Fitting a nanobody to an acidic helical surface of a DUF4364 protein

A surface that mixes carboxylates with small nonpolar patches poses a chemical problem: a binder has to cover the hydrocarbon without stripping water from charges that it cannot pair. The site here, mostly helical and rich in aspartate and glutamate, belongs to a DUF4364 family protein from a Thermoplasmatales archaeon. The sequence may represent a single domain.

Target: MGVKLINSRRSELEILADILSKSVDGAKKTEILYQVNLSYIQLRNYLSFLIDKGLIEKETDREGKTLYRTSEKGSELLEKLNEVISLLD

Starting nanobody: QVQLVESGGGLVQAGGSLRLSCAASRRSPGVAVTAWFRQAPGKEREFVAKIQWVGGTTTYGDSVKGRFTISRDNAEYLVYLQMDSLKPEDTAVYYCAANLLVRPGNRPSDYDYWGQGTQVTVSS

The predicted pose of the binder on its target:
């Protein structure tokens, strides 16, 4: 974790930043699930939020699989989250 | 994808110096943290140093603290590792690693992107 807060749990902001960082080049849902170490329910909720806010976009790869890609707005948010995390380090 | 290319490795006498460079591909969003790791034969990759691109905060492994200096050149998108007072135990392949997110940890598993490595050999 980039910052150790009051307890060892990741903040929602850290989880959002992690999903955004893993999705910059396009990621399958299963890749995000394992790389960010989320439950299926958590991932569903975070992806729904991120898509609704235009921070992640769905697309289809050449094999017909759904990819999740961090949008330009999502990249801007990731950069700002890195700034916040860096101040707490 | 982030592409990382190390350079500057070679053979040096004990007590000597080398400067390693890591060139990262330019992209948006940019790299948030760059680190150096090293791996001696038969050993696991060992954390050497890292630098956060925002703010420039640096962290060093205990075995190199005081001898190695990590720095960055924002304009050229380069990270350097200045290695002074080299010892034979510094002999290793040195790897540049990076993330697009600042996160805790200094383990190889904490880094998403890796270069191919450059050999540093310190002779006694």
């Amino acid at each position: 974790m980039g910052v150790k807060l009051i307890n060892s749990r990741r903040s929602e902001l850290e989880i959002l930043a992690d999903i955004l960082s893993k999705s910059v080049d396009g990621a399958k849902k299963t890749e995000i699930l394992y790389q960010v170490n989320l439950s299926y329910i958590q991932l569903r909720n975070y992806l729904s939020f991120l898509i609704d806010k235009g921070l992640i976009e769905k697309e289809t790869d050449r094999e017909g699989k759904t990819l999740y890609r961090t949008s330009e707005k999502g990249s801007e948010l990731l950069e700002k989250l890195n700034e916040v995390i860096s101040l707490l380090d | 994808q982030v592409q990382l290319v190390e350079s500057g490795g070679g053979l040096v006498q004990a007590g000597g110096s080398l400067r390693l460079s890591c060139a990262a591909s330019r992209r948006s969003p940019g790299v948030a943290v760059t680190a150096w790791f090293r791996q001696a034969p038969g050993k696991e990759r060992e954390f050497v140093a890292k630098i956060q691109w925002v703010g420039g905060t640096t962290t060093y492994g205990d075995s190199v603290k005081g001898r190695f200096t990590i720095s960055r050149d924002n304009a050229e998108y380069l990270v350097y590792l200045q290695m002074d007072s080299l010892k034979p135990e510094d002999t290793a392949v040195y790897y540049c690693a990076a993330n697009l997110l600042v996160r805790p940890g200094n383990r190889p598993s904490d880094y998403d992107y890796w270069g191919q490595g450059t050999q540093v050999t310190v002779s006694s």

Numbering runs sequentially along each chain, with no antibody scheme. All structures are computed, and each change in binding reflects how a structure prediction model rates that variant's interface, with nothing measured. Each step mutates the template, meaning the best design so far, and is compared with it. Mutations are always in the nanobody, and target residues are marked as such.

The first step makes L100Q and V102S in CDR3. L100 rests against target V24, V102 against target N82 and I85, and both hydrogen-bond to N82 through their backbones. The pair is predicted to impair binding severely, and the model cannot place the variant reliably. Polar side chains probably suit this nonpolar contact poorly, though the two effects cannot be separated.

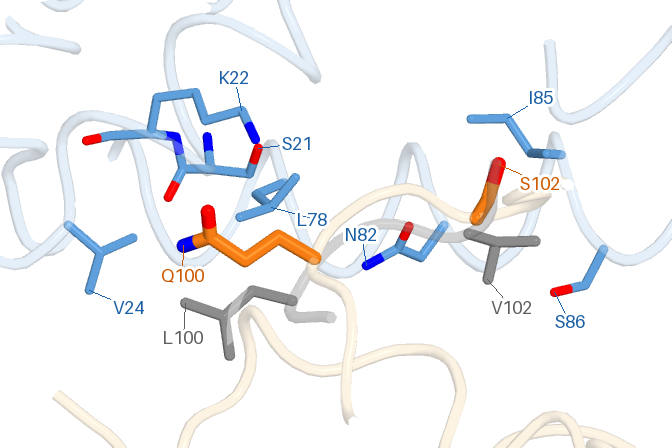
L100Q and V102S, overlaid on the template's pose near target V24, N82 and I85, with old side chains gray, new ones orange and target residues blue. Dashes in these pictures mark polar contacts in a single prediction; the description keeps to bonds found in a majority of the models.

L100G, on its own, removes the side chain that covers target V24. Predicted binding is impaired. The backbone bond to target N82 survives, but the pose shifts: Q1 and R27 release target D25, R26 pairs with it instead, and P29 leaves target V24. The leucine appears to help seat the neighboring CDR1 loop.

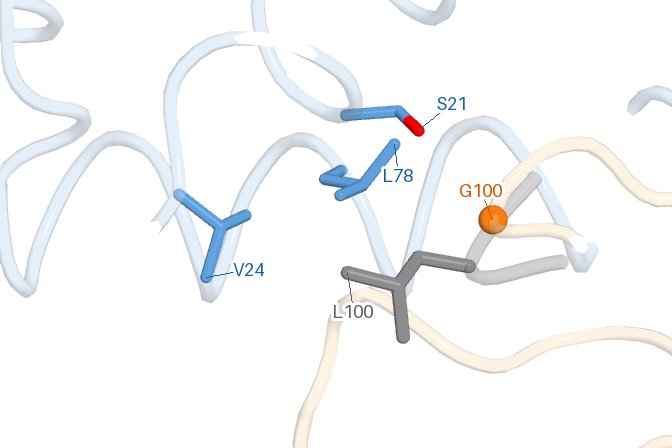
L100G beside target S21, V24 and L78.

Next come R27I, P29L, L100M and D112E. In CDR1, R27 forms a salt bridge with target D25 and P29 lies on target V24, S75 and E79. In CDR3, L100 covers target V24 and D112 pairs with target K22. Together they are predicted to impair binding greatly, leaving no dependable pose. Isoleucine cannot replace the salt bridge, but any of the mutations could contribute.

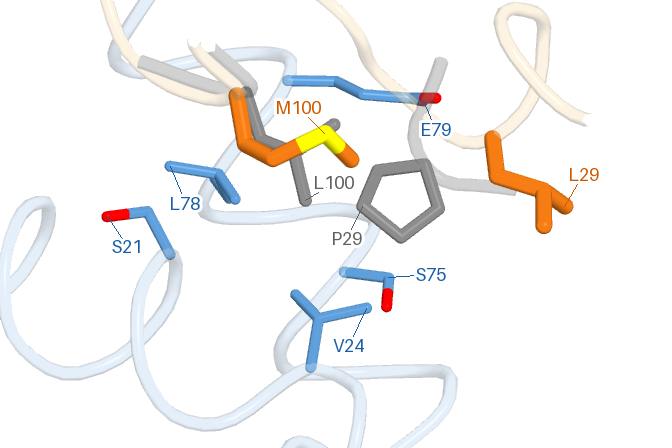
P29L and L100M, overlaid on the template's pose near target V24, S75 and L78.

The following step combines R27D, P29Y, L101I and P104L. Besides the same CDR1 contacts, it alters L101, which touches target A17, D18 and L78, and P104, which touches target G2. The model predicts sharply impaired binding and finds no convincing placement. An aspartate facing target D25 may turn attraction into repulsion, although that effect is not isolated.

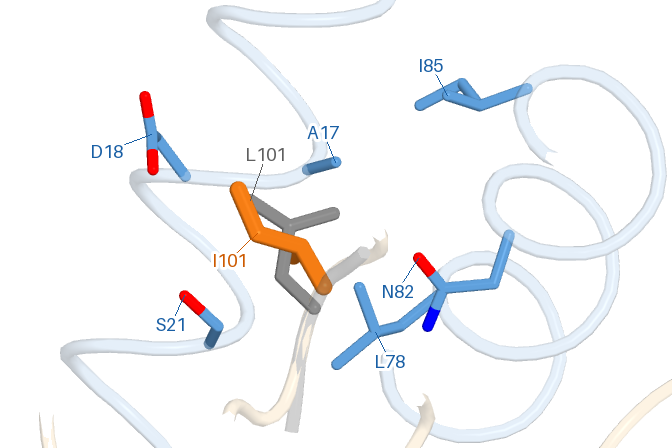
L101I among target A17, D18 and L78.

N106V changes a CDR3 residue that has no lasting contact with the target. Predicted binding is essentially unchanged. The valine makes no steady contact either, so this position seems to matter little to the interface. The starting design remains the template.

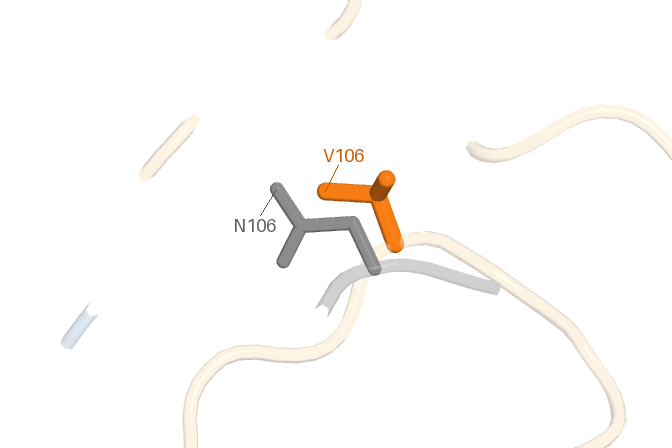
N106V, with no target residue near enough to be drawn.

R27Y replaces only the arginine paired with target D25. This is predicted to impair binding. The tyrosine finds no stable partner, Q1 loses its backbone bond to D25, and P29 comes off target V24 and S75. The salt bridge probably helps hold this edge of the starting interface.

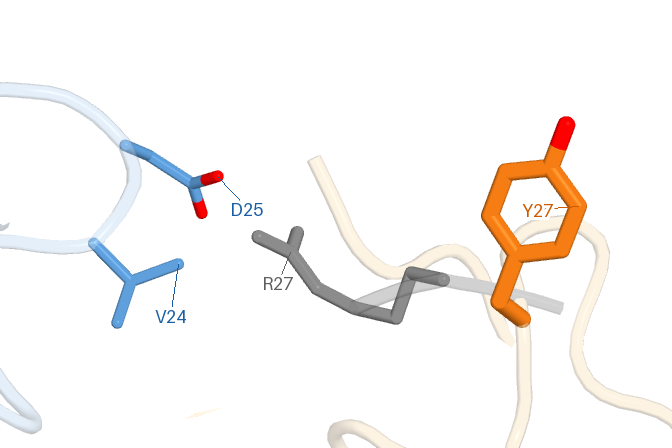
R27Y near target V24 and D25.

S28G trims a CDR1 serine that only grazes target S75 and E79. Binding is impaired in the prediction. The glycine has no steady contact, and although D112 gains packing against target K22, R27 loses target D25 and V54 loses target E83. A more flexible backbone may position the loop less well.

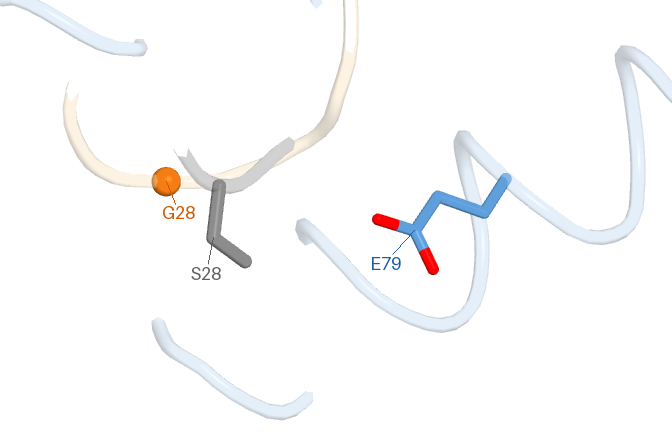
S28G near target E79.

P29F is then paired with Q52D. The proline sits on target V24, S75 and E79, while Q52 in CDR2 hydrogen-bonds to target S86 and D89. The prediction is for heavily impaired binding, with no trustworthy pose. Phenylalanine may crowd the proline's place, aspartate may repel target D89, or both.

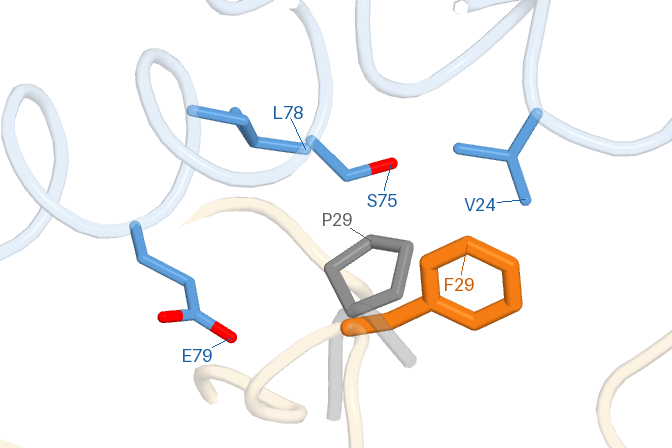
P29F among target V24, S75, L78 and E79.

A32E alters a CDR1 alanine whose methyl group lies against target N82. This single mutation is predicted to impair binding drastically, and the complex can no longer be modelled with confidence. A long, charged side chain probably has too little room there, on a helix that is already acidic.

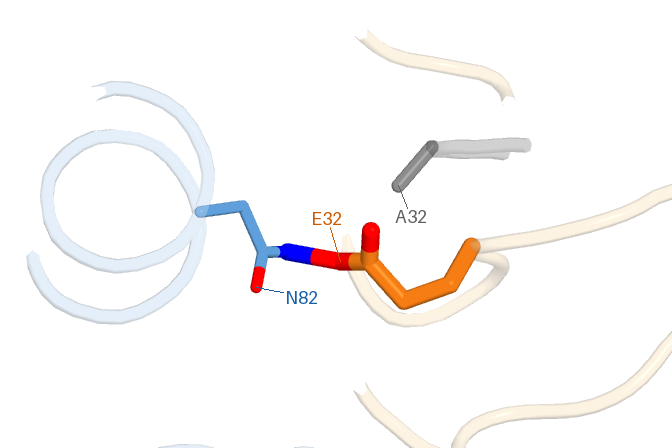
A32E beside target N82.

The next step brings G30R, V54T, L101F and Y111F. G30 brushes target E79, V54 lies on target E83 and S86, L101 touches target A17, D18 and L78, and Y111 has no steady contact. The set is predicted to improve binding and becomes the template. R30 forms salt bridges with target E79 and E83 and a backbone hydrogen bond to E79. F101 spreads across target E14, A17, D18 and I85, T54 keeps the valine's partners, and F111 stays clear. Complementary charge and a broader nonpolar surface are both plausible reasons, but no single mutation can be credited.

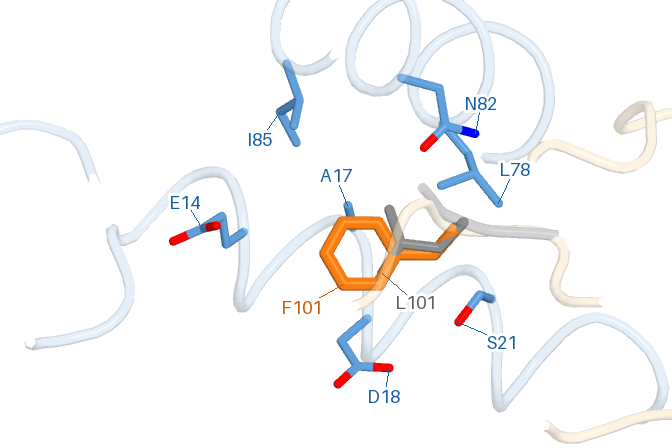
L101F among target E14, A17, D18, L78 and I85.

P104H changes a CDR3 proline that, in this template, no longer keeps contact with the target. Predicted binding improves greatly, and the mutation is carried forward. The histidine has no steady contact itself, but its neighbor R103 leaves target D18 and the like charge of target K22. It now forms salt bridges with target E14 and D89 and lies against target I85. Removing the proline's backbone constraint probably lets the arginine reach this more favorable setting.

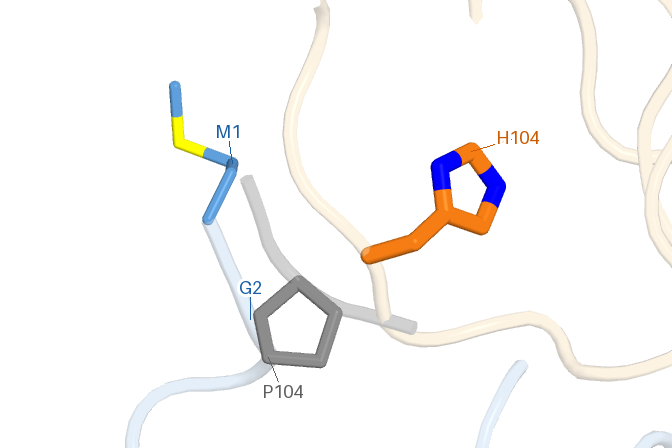
P104H near target M1 and G2.

S28K revisits the serine that skims target S75 and E79. The model predicts about the same binding, so the template keeps serine. The lysine leans on E79 without forming a salt bridge, suggesting that a positive charge near an acid does not necessarily add anything.

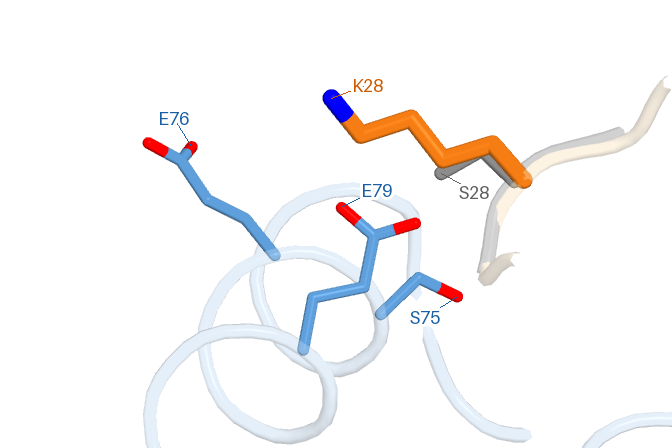
S28K near target S75, E76 and E79.

A32G removes the methyl group that meets target N82. It is predicted to impair binding markedly. The glycine hardly reaches N82, and P29 loses target V24, S75 and L78. Taken with A32E, this suggests that alanine is small enough to fit while still supporting the shape of CDR1.

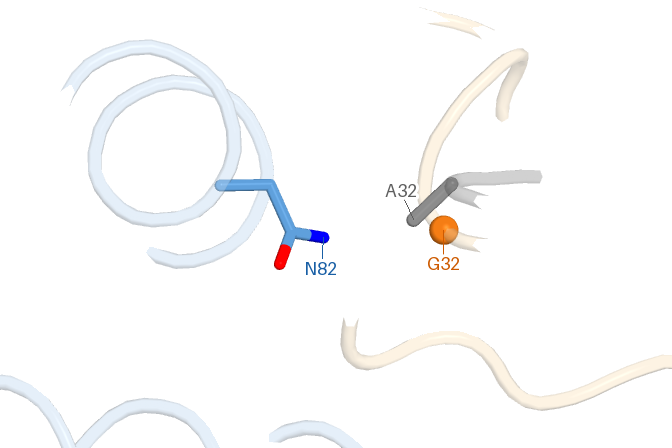
A32G beside target N82.

F101P and Y113L follow, both in CDR3. F101 covers target E14, A17, D18 and I85, and Y113 hydrogen-bonds to target D25. Modelled binding is badly impaired, and no reliable pose emerges. Proline gives up the aromatic surface and restricts the backbone, while leucine lacks the tyrosine's hydroxyl, so either could be responsible.

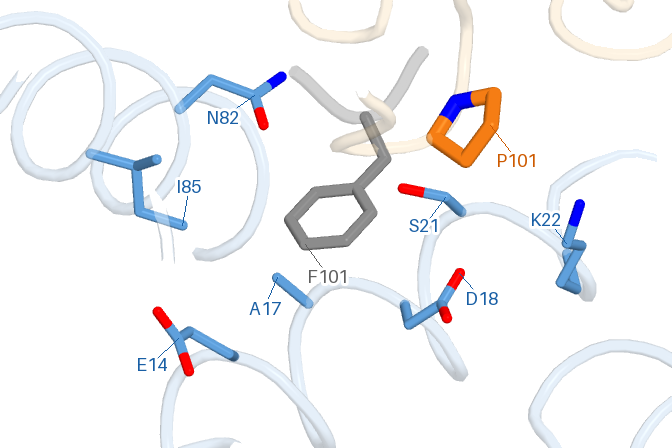
F101P among target E14, A17, D18 and I85.

Q52R is tried with H104G. Q52 touches and hydrogen-bonds to target D89, whereas H104 has no lasting partner. The pair is predicted to improve binding, and both enter the template. R52 forms a salt bridge with D89, and R103 adds packing against target E14, though G104 itself stays out of contact. The new charge pair is a likely contributor, and extra loop freedom may also help. Evidently the histidine side chain is dispensable in this combination.

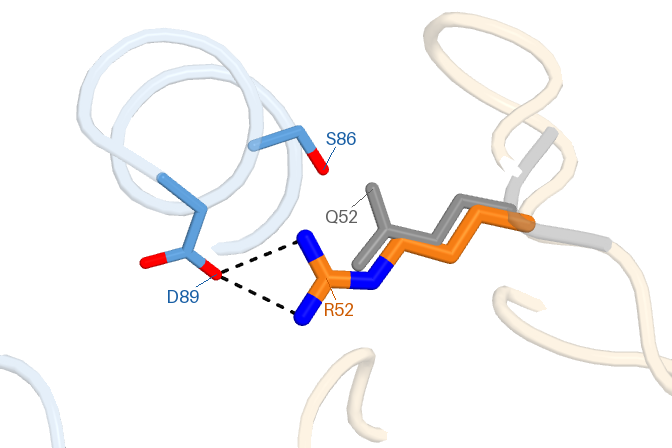
Q52R near target S86 and D89.

The next variant carries S28K, A32S, L100K and R103P. S28 lightly touches target S75 and E79, and A32 now only grazes target N82. L100 lies on target S21 and V24, and R103 bridges target E14 and D89 while covering target I85. These changes are predicted to impair binding profoundly, with no credible placement. Since S28K alone made little difference earlier, suspicion falls on the others, particularly the loss of the arginine and the charge placed against V24.

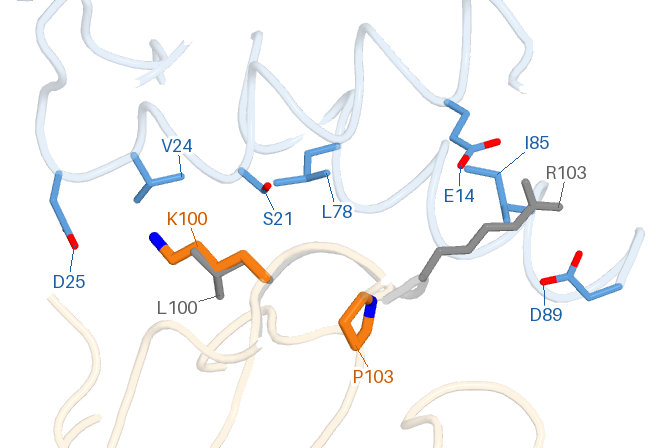
L100K and R103P, overlaid on the template's pose near target E14, V24, I85 and D89.

S28D, R30D, L100I and F101N come next. S28 is at the margin of target E79, R30 rests on it and bonds to it through the backbone, L100 covers target S21 and V24, and F101 spans target E14, A17, D18 and I85. A large impairment of binding is predicted, and the pose is unresolved. Added aspartates near E79 and the loss of the aromatic ring both look unfavorable, but their shares are unknown.

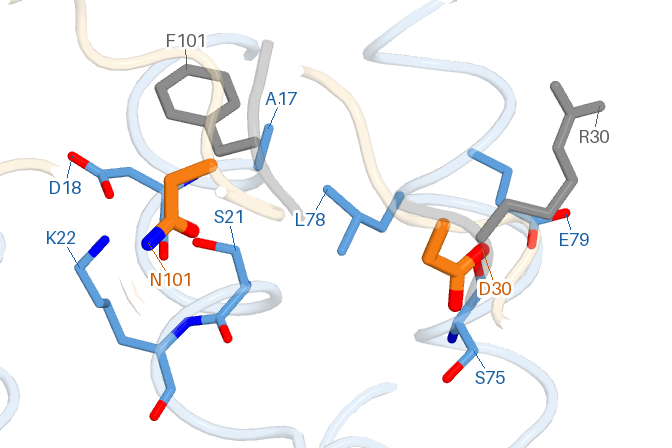
F101N and R30D, overlaid on the template's pose near target A17, D18 and E79.

T54A and F101G shorten the side chain on target E83 and S86 and remove the ring on target E14, A17, D18 and I85. The model predicts strongly impaired binding. A54 keeps only E83, and G101 just brushes target S21 and N82. The nanobody shifts, with R30 bonding to target S75 and T57 to target D89, while P29 loses target V24, S75 and L78. The missing bulk probably unseats it, and the new polar contacts do not compensate.

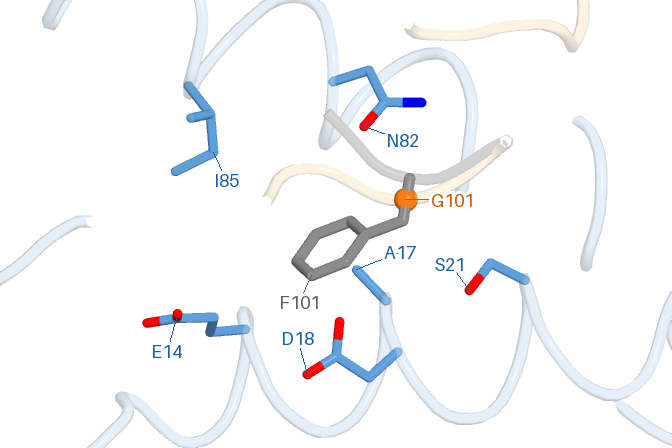
F101G among target E14, A17, D18 and I85.

R30Y, R52S, T54W and F101P together replace the residues on target E79, on target D89, on target E83 and S86, and on the patch around target A17 and I85. Binding is predicted to be severely impaired, and the model settles on no clear pose. Losing the arginines and the ring while enlarging position 54 offers several explanations that cannot be told apart.

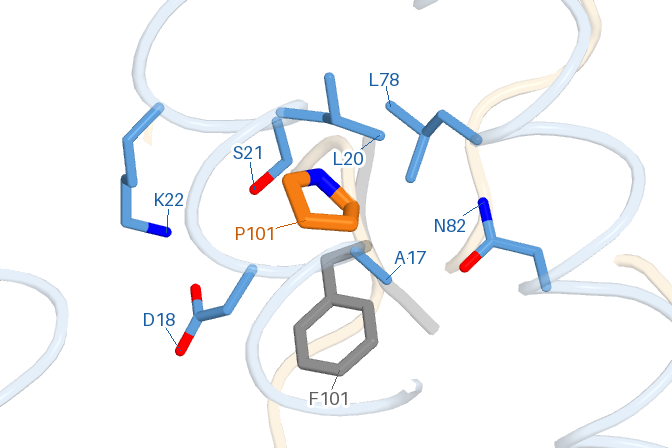
F101P, overlaid on the template's pose near target A17, D18 and S21.

The best design overall is the template formed by Q52R and H104G. Relative to the start it carries G30R, Q52R, V54T, L101F, P104G and Y111F. Its predicted binding is greatly improved, and its interface is modelled with confidence.

Final nanobody: QVQLVESGGGLVQAGGSLRLSCAASRRSPRVAVTAWFRQAPGKEREFVAKIRWTGGTTTYGDSVKGRFTISRDNAEYLVYLQMDSLKPEDTAVYYCAANLFVRGGNRPSDFDYWGQGTQVTVSS

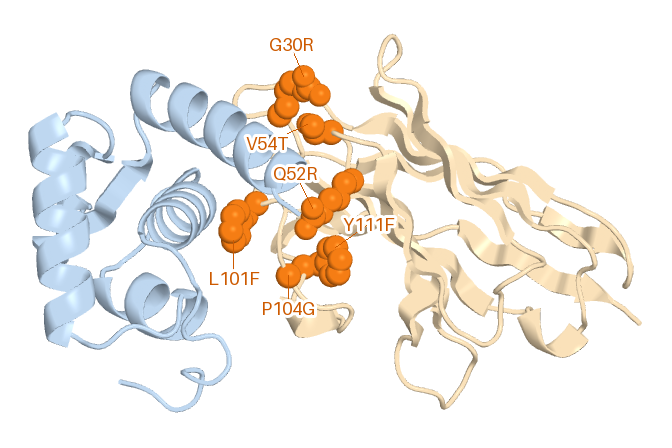
The whole final complex, with the target pale blue, the nanobody pale orange and side chains that differ from the start as orange spheres.

For this target, the predictions favor a nonpolar CDR3 core bordered by complementary charges. L100 covers target S21 and V24, F101 spans target E14, A17, D18 and I85, and V102 lies on target N82 and I85, with the backbones of 100 and 102 bonding to N82. Around them, R103 pairs with target E14 and D89, R52 with target D89, and D112 with target K22, while Y113 hydrogen-bonds to target D25. R30 rests on target E79, although its earlier salt bridges do not persist in the final model. The designs that fare best also keep compact residues at P29, A32 and T54, and a residue other than proline at 104, which seems to free R103.

The predictions argue against glycine at 28, 32 or 100, glutamate at 32, and tyrosine in place of R27. Less certainly, because these changes come only in combinations, they disfavor acids facing target D25, E79 or D89, bulky replacements for P29, and polar or much smaller side chains at positions 100 to 102.